Scientist: The target is a YCII-related domain-containing protein from Sphingobium: MGTFVFEALDRPGMEARRLQARDLHRAYIRNTPTGMRCVLGGPLRERADGPMHGTLLVFEADNADDVRTFMANDPYQLADLFEMVTVWEWSLGLGHIVVG

The starting nanobody, numbered sequentially along its chain, is: QVQLQESGGGSVQAGGSLTLSCAASGYTGNIRLMGWFRQAPGKENEGVAAINAKNGITTYADSVKGRFTISRDNAKDTVYLRMNSLKPEDTAIYYCASFPYDRPRDEAYDYWGQGTQVTVSS

Structure prediction before any mutation:
Amino acid sequence: MGTFVFEALDRPGMEARRLQARDLHRAYIRNTPTGMRCVLGGPLRERADGPMHGTLLVFEADNADDVRTFMANDPYQLADLFEMVTVWEWSLGLGHIVVG
Amino acid sequence: QVQLQESGGGSVQAGGSLTLSCAASGYTGNIRLMGWFRQAPGKENEGVAAINAKNGITTYADSVKGRFTISRDNAKDTVYLRMNSLKPEDTAIYYCASFPYDRPRDEAYDYWGQGTQVTVSS
Repeated sequence: MGTFVFEALDRPGMEARRLQARDLHRAYIRNTPTGMRCVLGGPLRERADGPMHGTLLVFEADNADDVRTFMANDPYQLADLFEMVTVWEWSLGLGHIVVG
Repeated sequence: QVQLQESGGGSVQAGGSLTLSCAASGYTGNIRLMGWFRQAPGKENEGVAAINAKNGITTYADSVKGRFTISRDNAKDTVYLRMNSLKPEDTAIYYCASFPYDRPRDEAYDYWGQGTQVTVSS
């Protein structure tokens, strides 16, 4: 069990498509397989009042490949939203994760 | 190029059922996602249900989960949306859409049908 960051950056011009798929995406990441949990996440923006440009999610999972496999079926991914996707291993160094 | 044609829309009373069909024709072998989207008057287009064209995994928006079922007839390139327990809030134009696997990175070419109206009266 570890903590992994899914970071994705959108292709240019994708905000409308992102909004169309958002409800499907959010439902997908709430329904994780046994042993995996999305513990926080949200869109990335260059500016607080600007358009969404990406997605950052934090997972608890057994390994990064399980996250990659799960997110390969994410509606955002299947809608061809992203130009870059990276899954990082992450260690909490400061702060804490509040889960519901 | 892919052509999508919706059918099955209409008027129904609350609590009723409808099934929408989306027939895909043309070059369909590179489709990754097929789905149903809807636009109610004065609202943004929103995704309702989607099916992964390769492995059949389905995803539903929270607002329709448990009431709507998406399915695909692999032999006919047809996607269905069975809508049960319809509510007035489900009134919208319903669009079928598909997202090909290998289109150019800088072009956002999606394929959309013309839409079919669903009206749910109280």

All structures and binding outcomes here are computed, not measured.

The first round pairs R32I with N55D. In the binder's CDR1, R32 hydrogen-bonds to the backbone of target Q77, rests against L78 and forms a salt bridge with D80. In CDR2, N55 hydrogen-bonds to target N73. Is the pair expected to increase affinity?

Colleague: No, a decrease is expected, with no reliable placement of the binder. Isoleucine cannot make arginine's polar contacts, and aspartate lacks asparagine's hydrogen-bond donor, so either swap could be responsible.

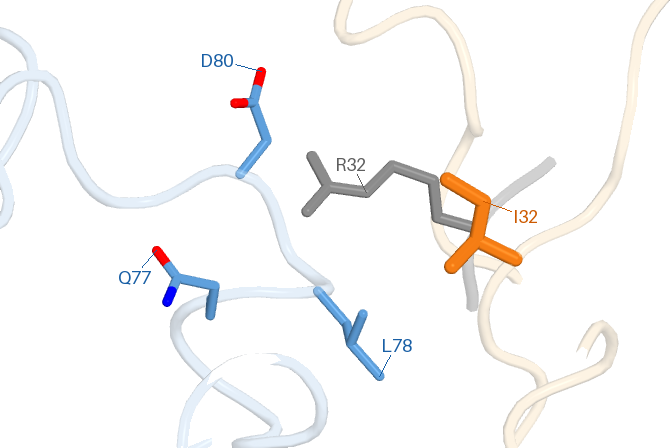
R32I beside target Q77, L78 and D80, with the old side chain gray, the new one orange and target residues blue. Throughout, dashed lines are the polar contacts of just the one model drawn; the description keeps to bonds found in a majority of the models.

Scientist: K54R changes a CDR2 lysine with no steady target contact. Is predicted binding worse or better?

Colleague: Neither; it is about unchanged. Arginine keeps the charge and finds no lasting partner either, though binder L33 loses contact with target A79. The starting design remains the template, our best so far.

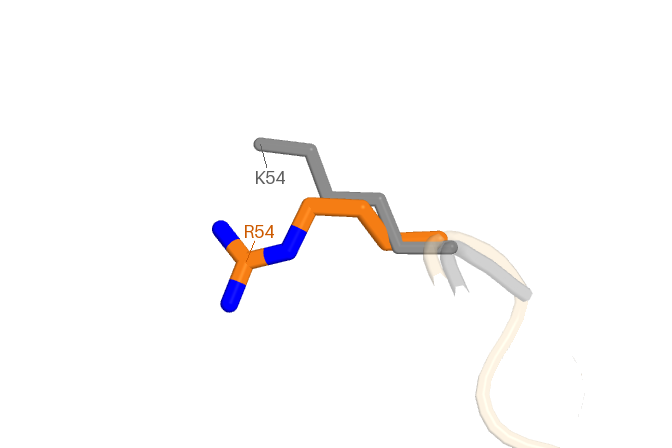
K54R, with no target residue close enough to draw.

Scientist: In CDR2, N52 hydrogen-bonds to target N73 and lies against L78. Would N52S improve our hit?

Colleague: No, a setback is predicted, and the binding position becomes uncertain. Serine is probably too short to serve both neighbors.

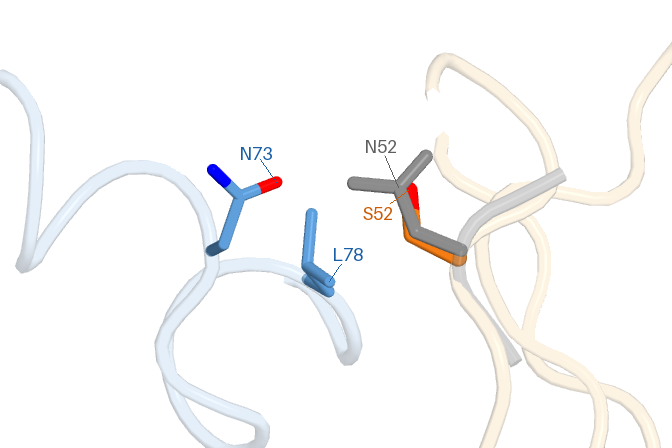
N52S beside target N73 and L78.

Scientist: N55D returns with D110Y, altering the link to target N73 and a CDR3 aspartate that forms a salt bridge with target R17. Is affinity expected to rise?

Colleague: No, it is expected to fall, and no dependable pose emerges. Tyrosine removes the charge facing R17, but this round cannot separate the two swaps.

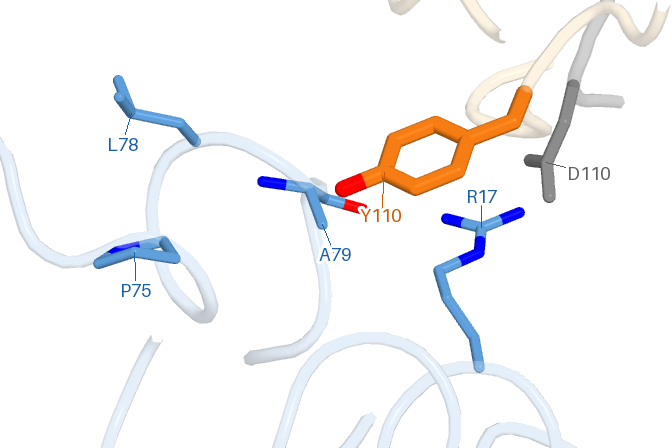
D110Y laid onto the earlier design's pose, with target R17, P75, L78 and A79.

Scientist: R105L replaces a CDR3 arginine that has no lasting hold on the target. Worse or better?

Colleague: Neither, in the predictions. Leucine stays unengaged too, so this charge seems dispensable. The template stands.

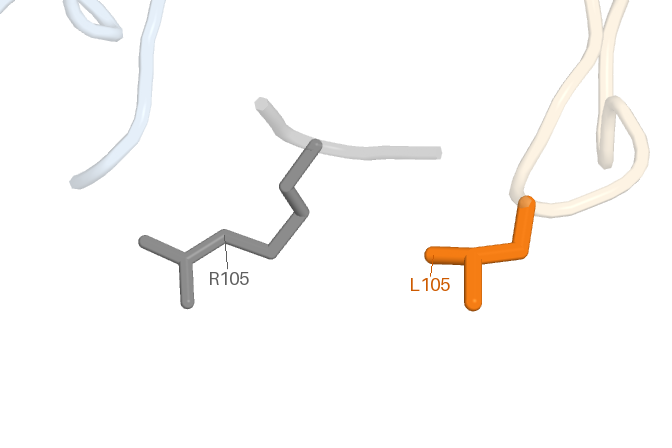
R105L, with the old binder laid onto the new pose and no target residue near enough to draw.

Scientist: Would D110Y alone, at the salt bridge to target R17, improve our hit?

Colleague: No, it is a predicted setback, again without a trustworthy pose. This swap suffices to do harm, probably because a bulky, neutral ring cannot replace a compact carboxylate beside arginine.

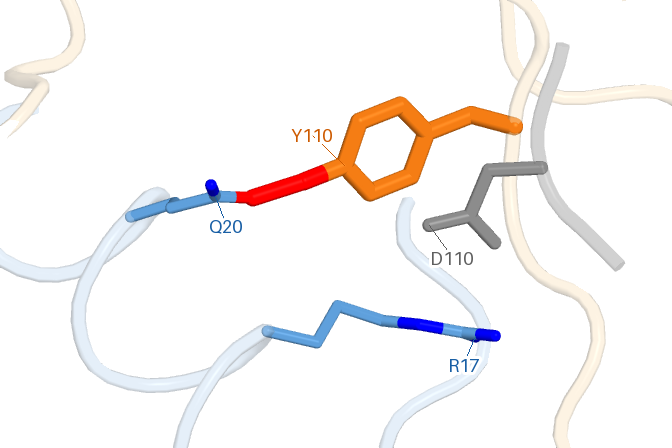
D110Y beside target R17 and Q20.

Scientist: Next come R32S and A50F. Binder R32 engages target Q77, L78 and D80, while A50 in CDR2 only grazes L24. Is an increase in affinity expected?

Colleague: No, a decrease, and the complex cannot be modelled with confidence. Serine gives up arginine's reach and charge, and phenylalanine may crowd the interface. Either could explain it.

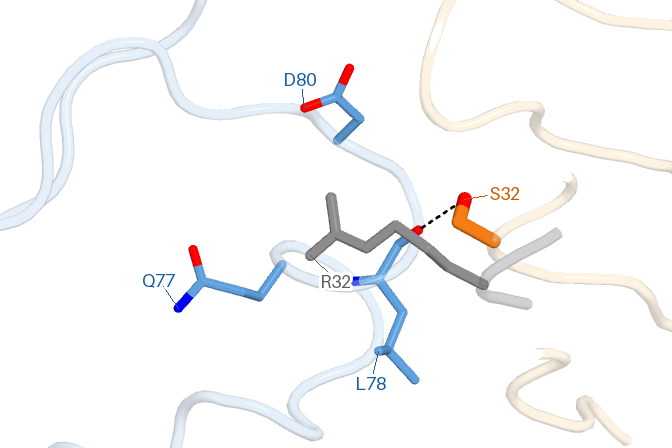
R32S beside target Q77, L78 and D80.

Scientist: N52D revisits the asparagine touching target N73 and L78. Is predicted binding worse or better?

Colleague: Worse, with no convincing placement. Aspartate is about the same size, but charged and unable to donate a hydrogen bond. Together with serine, it suggests this site needs both asparagine's length and its neutral amide.

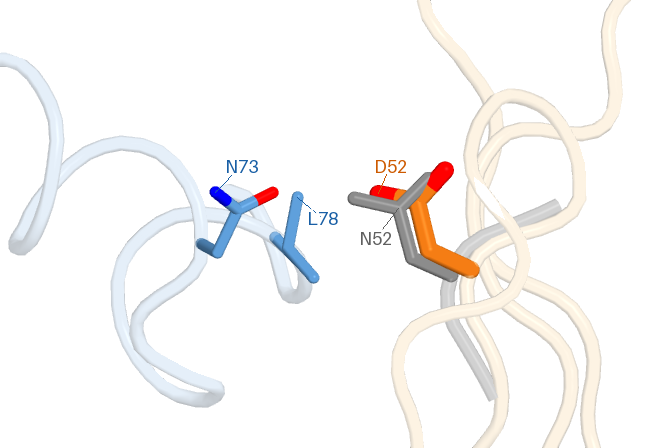
N52D beside target N73 and L78.

Scientist: In CDR3, Y109 just brushes target R17. Would Y109E improve our hit?

Colleague: Yes, a large improvement is predicted, and this becomes the template. E109 itself makes no steady contact. Binder L33 trades target A79 for P75, and binder Y101 settles against D80, which loses its salt bridge to R32. These shifts don't clearly explain the gain; a negative charge near R17 or a change in loop shape might contribute.

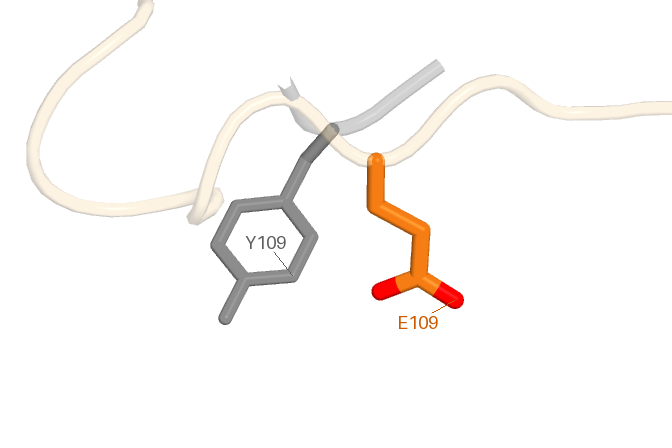
Y109E, with no target residue close enough to draw.

Scientist: Now Y101D and E109T, both in CDR3. Y101 leans on target D80, and E109 has no steady partner. Is affinity expected to increase?

Colleague: No, a decrease is expected. D101 loses the contact, and T109 only skims target R17. Binder R32 regains D80 but leaves L78, and L33 leaves P75. Replacing a ring with an acid near D80 may be unfavorable, but losing E109 could matter as much.

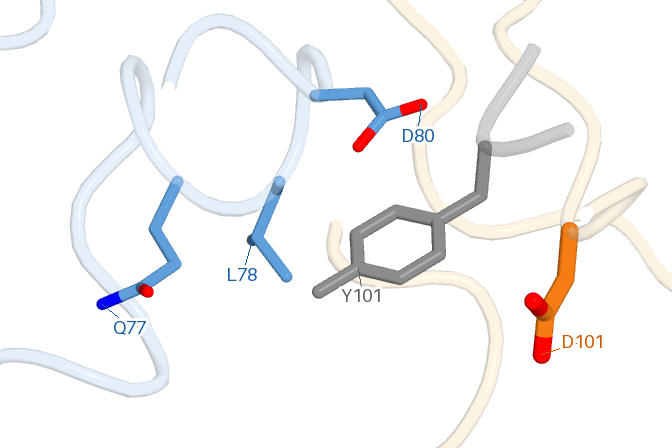
Y101D, with target Q77, L78 and D80.

Scientist: D110E lengthens the binder's partner for target R17. Is predicted binding worse or better?

Colleague: Worse. Glutamate keeps the salt bridge and also lies along R17, and binder R32 recovers D80. However, binder L33, F37 and Y101 lose target P75, L24 and D80, respectively. The extra length probably shifts the fit, so charge alone is not enough.

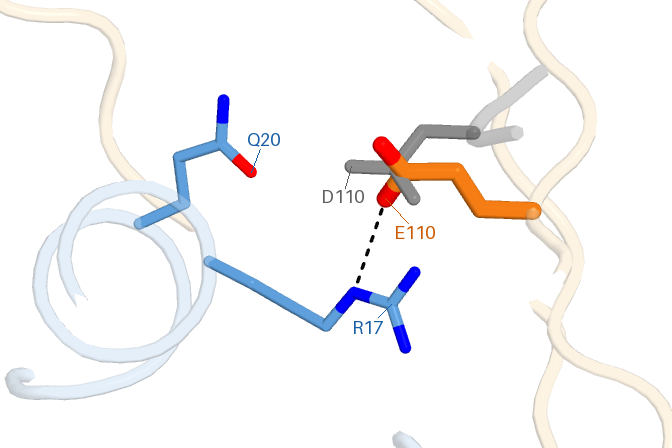
D110E beside target R17 and Q20.

Scientist: P104 in CDR3 makes no steady target contact. Would P104A improve our hit?

Colleague: Yes, an improvement is predicted, and it joins Y109E in the template. Alanine stays unengaged, but the backbones of binder F99 and P100 now hydrogen-bond to target R17, and the salt bridge from R32 to D80 returns. Removing proline's constraint may let the loop settle around R17.

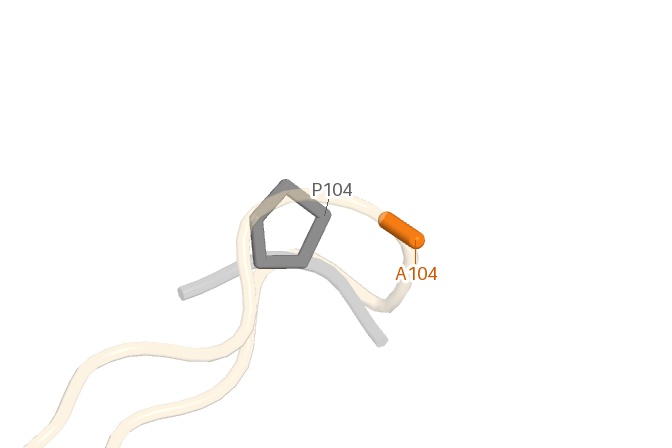
P104A, with no target residue close enough to draw.

Scientist: P100G comes with A108V, both in CDR3. The P100 backbone bonds to target R17, while A108 lightly touches M14 and R17. Is affinity expected to increase?

Colleague: No, it is expected to drop. G100 keeps the backbone bond and V108 presses against M14, but hydrogen bonds from binder F99 to R17 and from N45 to target Q20 disappear. Valine's bulk or glycine's flexibility could be displacing the loop.

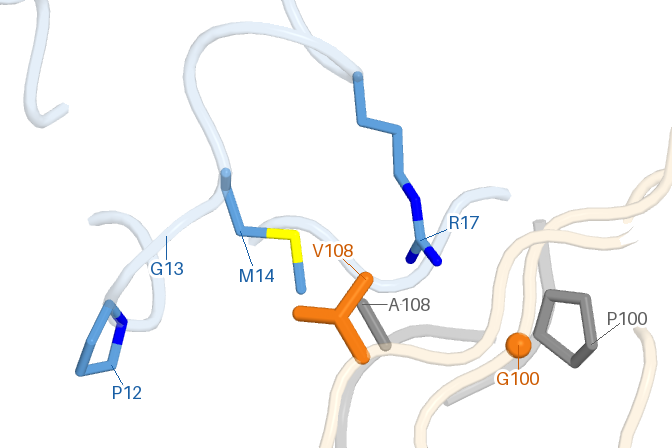
A108V and P100G, with target P12, G13, M14 and R17.

Scientist: R105L returns on the current template, where R105 still has no steady partner. Worse or better?

Colleague: Neither; predicted binding stays about level. Leucine again makes no lasting contact, and the swap is not kept.

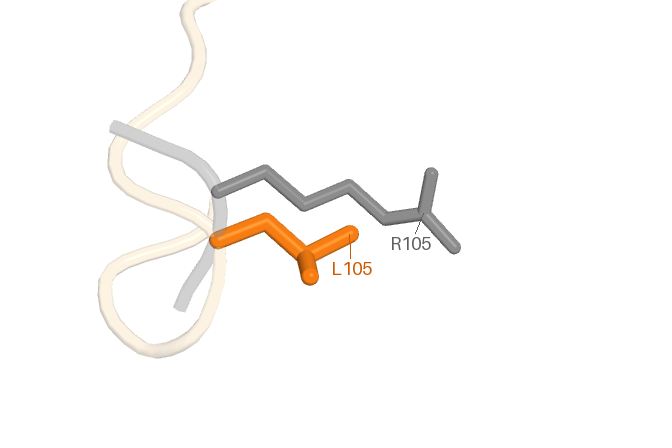
R105L, with no target residue close enough to draw.

Scientist: Now P100G, at the backbone bond to target R17, comes with M34I, at a CDR1 position without steady target contact. Would this variant improve our hit?

Colleague: Yes, the prediction improves, and both swaps enter the template. G100 keeps its bond, and I34 stays off the target. Binder L33 regains target A79, and G47 regains a backbone hydrogen bond with Q20, while binder F37, N45 and I57 lose contacts with L24, Q20 and N73, respectively. Isoleucine may adjust the nanobody's internal packing, but neither swap is isolated. Glycine is at least tolerable here, which casts some suspicion on A108V earlier.

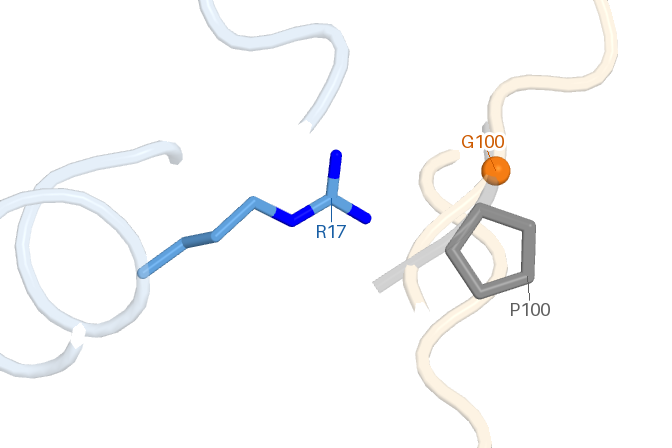
P100G beside target R17.

Scientist: Binder Y101 now rests against target R11 and M14. Is Y101H expected to increase affinity?

Colleague: No, little change is expected. Histidine hydrogen-bonds to R11 and D80 and lies against D80, while binder A108 and D110 add packing with D80 and R17, respectively. But binder L33 loses P75 and A79, and G100 loses its bond to R17. Gains and losses seem to cancel, so the template keeps tyrosine.

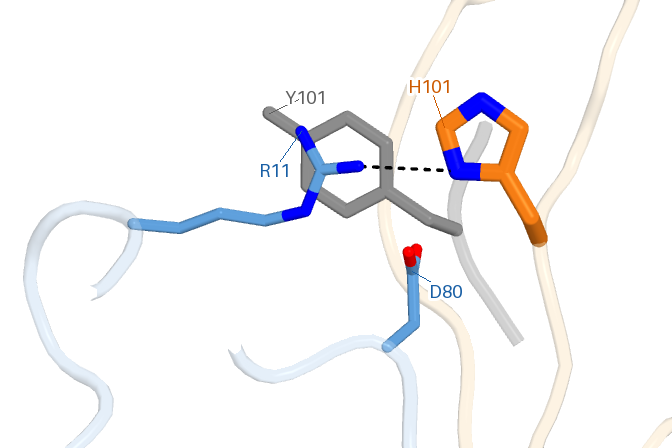
Y101H, with the old binder laid onto the new pose, beside target R11 and D80.

Scientist: R32K and D110E both preserve charge. R32 engages target Q77, L78 and D80, and D110 pairs with R17. Is predicted binding worse or better?

Colleague: Worse. Both salt bridges survive, and K32 still touches L78, but the hydrogen bond to the Q77 backbone is gone. Lysine lacks arginine's broad set of donors, which may matter, though D110E already does harm alone on an earlier template.

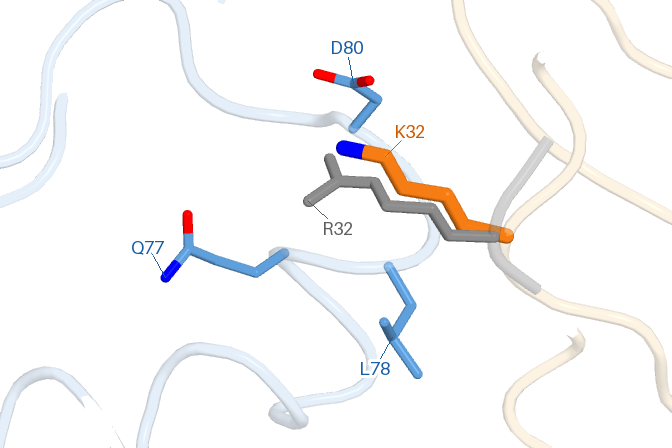
R32K beside target Q77, L78 and D80.

Scientist: Which design comes out best overall?

Colleague: The one carrying M34I, P100G, P104A and Y109E. It has a confidently modelled interface and is predicted to bind far better than the start: QVQLQESGGGSVQAGGSLTLSCAASGYTGNIRLIGWFRQAPGKENEGVAAINAKNGITTYADSVKGRFTISRDNAKDTVYLRMNSLKPEDTAIYYCASFGYDRARDEAEDYWGQGTQVTVSS

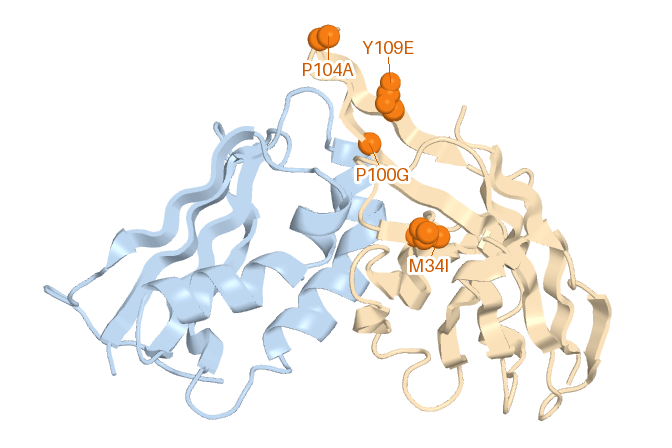
The final complex, with the target pale blue, the binder pale orange and side chains that differ from the start as orange spheres.

Scientist: What does this target want from a binder?

Colleague: The predictions favor precisely sized polar partners around a hydrophobic patch. Target R17 suits a short acid at binder 110, with F99 alongside and a backbone hydrogen bond from position 100. Target N73 suits a neutral amide at 52, accompanied by N55. Arginine at 32 spans target Q77, L78 and D80, although its replacements, like that of N55, appear only in pairs.

Binder L33 covers the patch at P75, L78 and A79, and T59 meets L24, Y28 and P75. Framework residues F37, N45, G47 and W112 surround target Q20, and D62 pairs with R30. These positions are never varied, so only their modelled contacts support them.

Tyrosine or histidine serves at binder 101, while 54 and 105 tolerate the swaps tried. The predictions argue against serine or aspartate at 52 and tyrosine or glutamate at 110, and less firmly against valine at 108. They favor keeping the direct contacts and tuning the residues beside them, most clearly with glutamate at 109 and alanine at 104.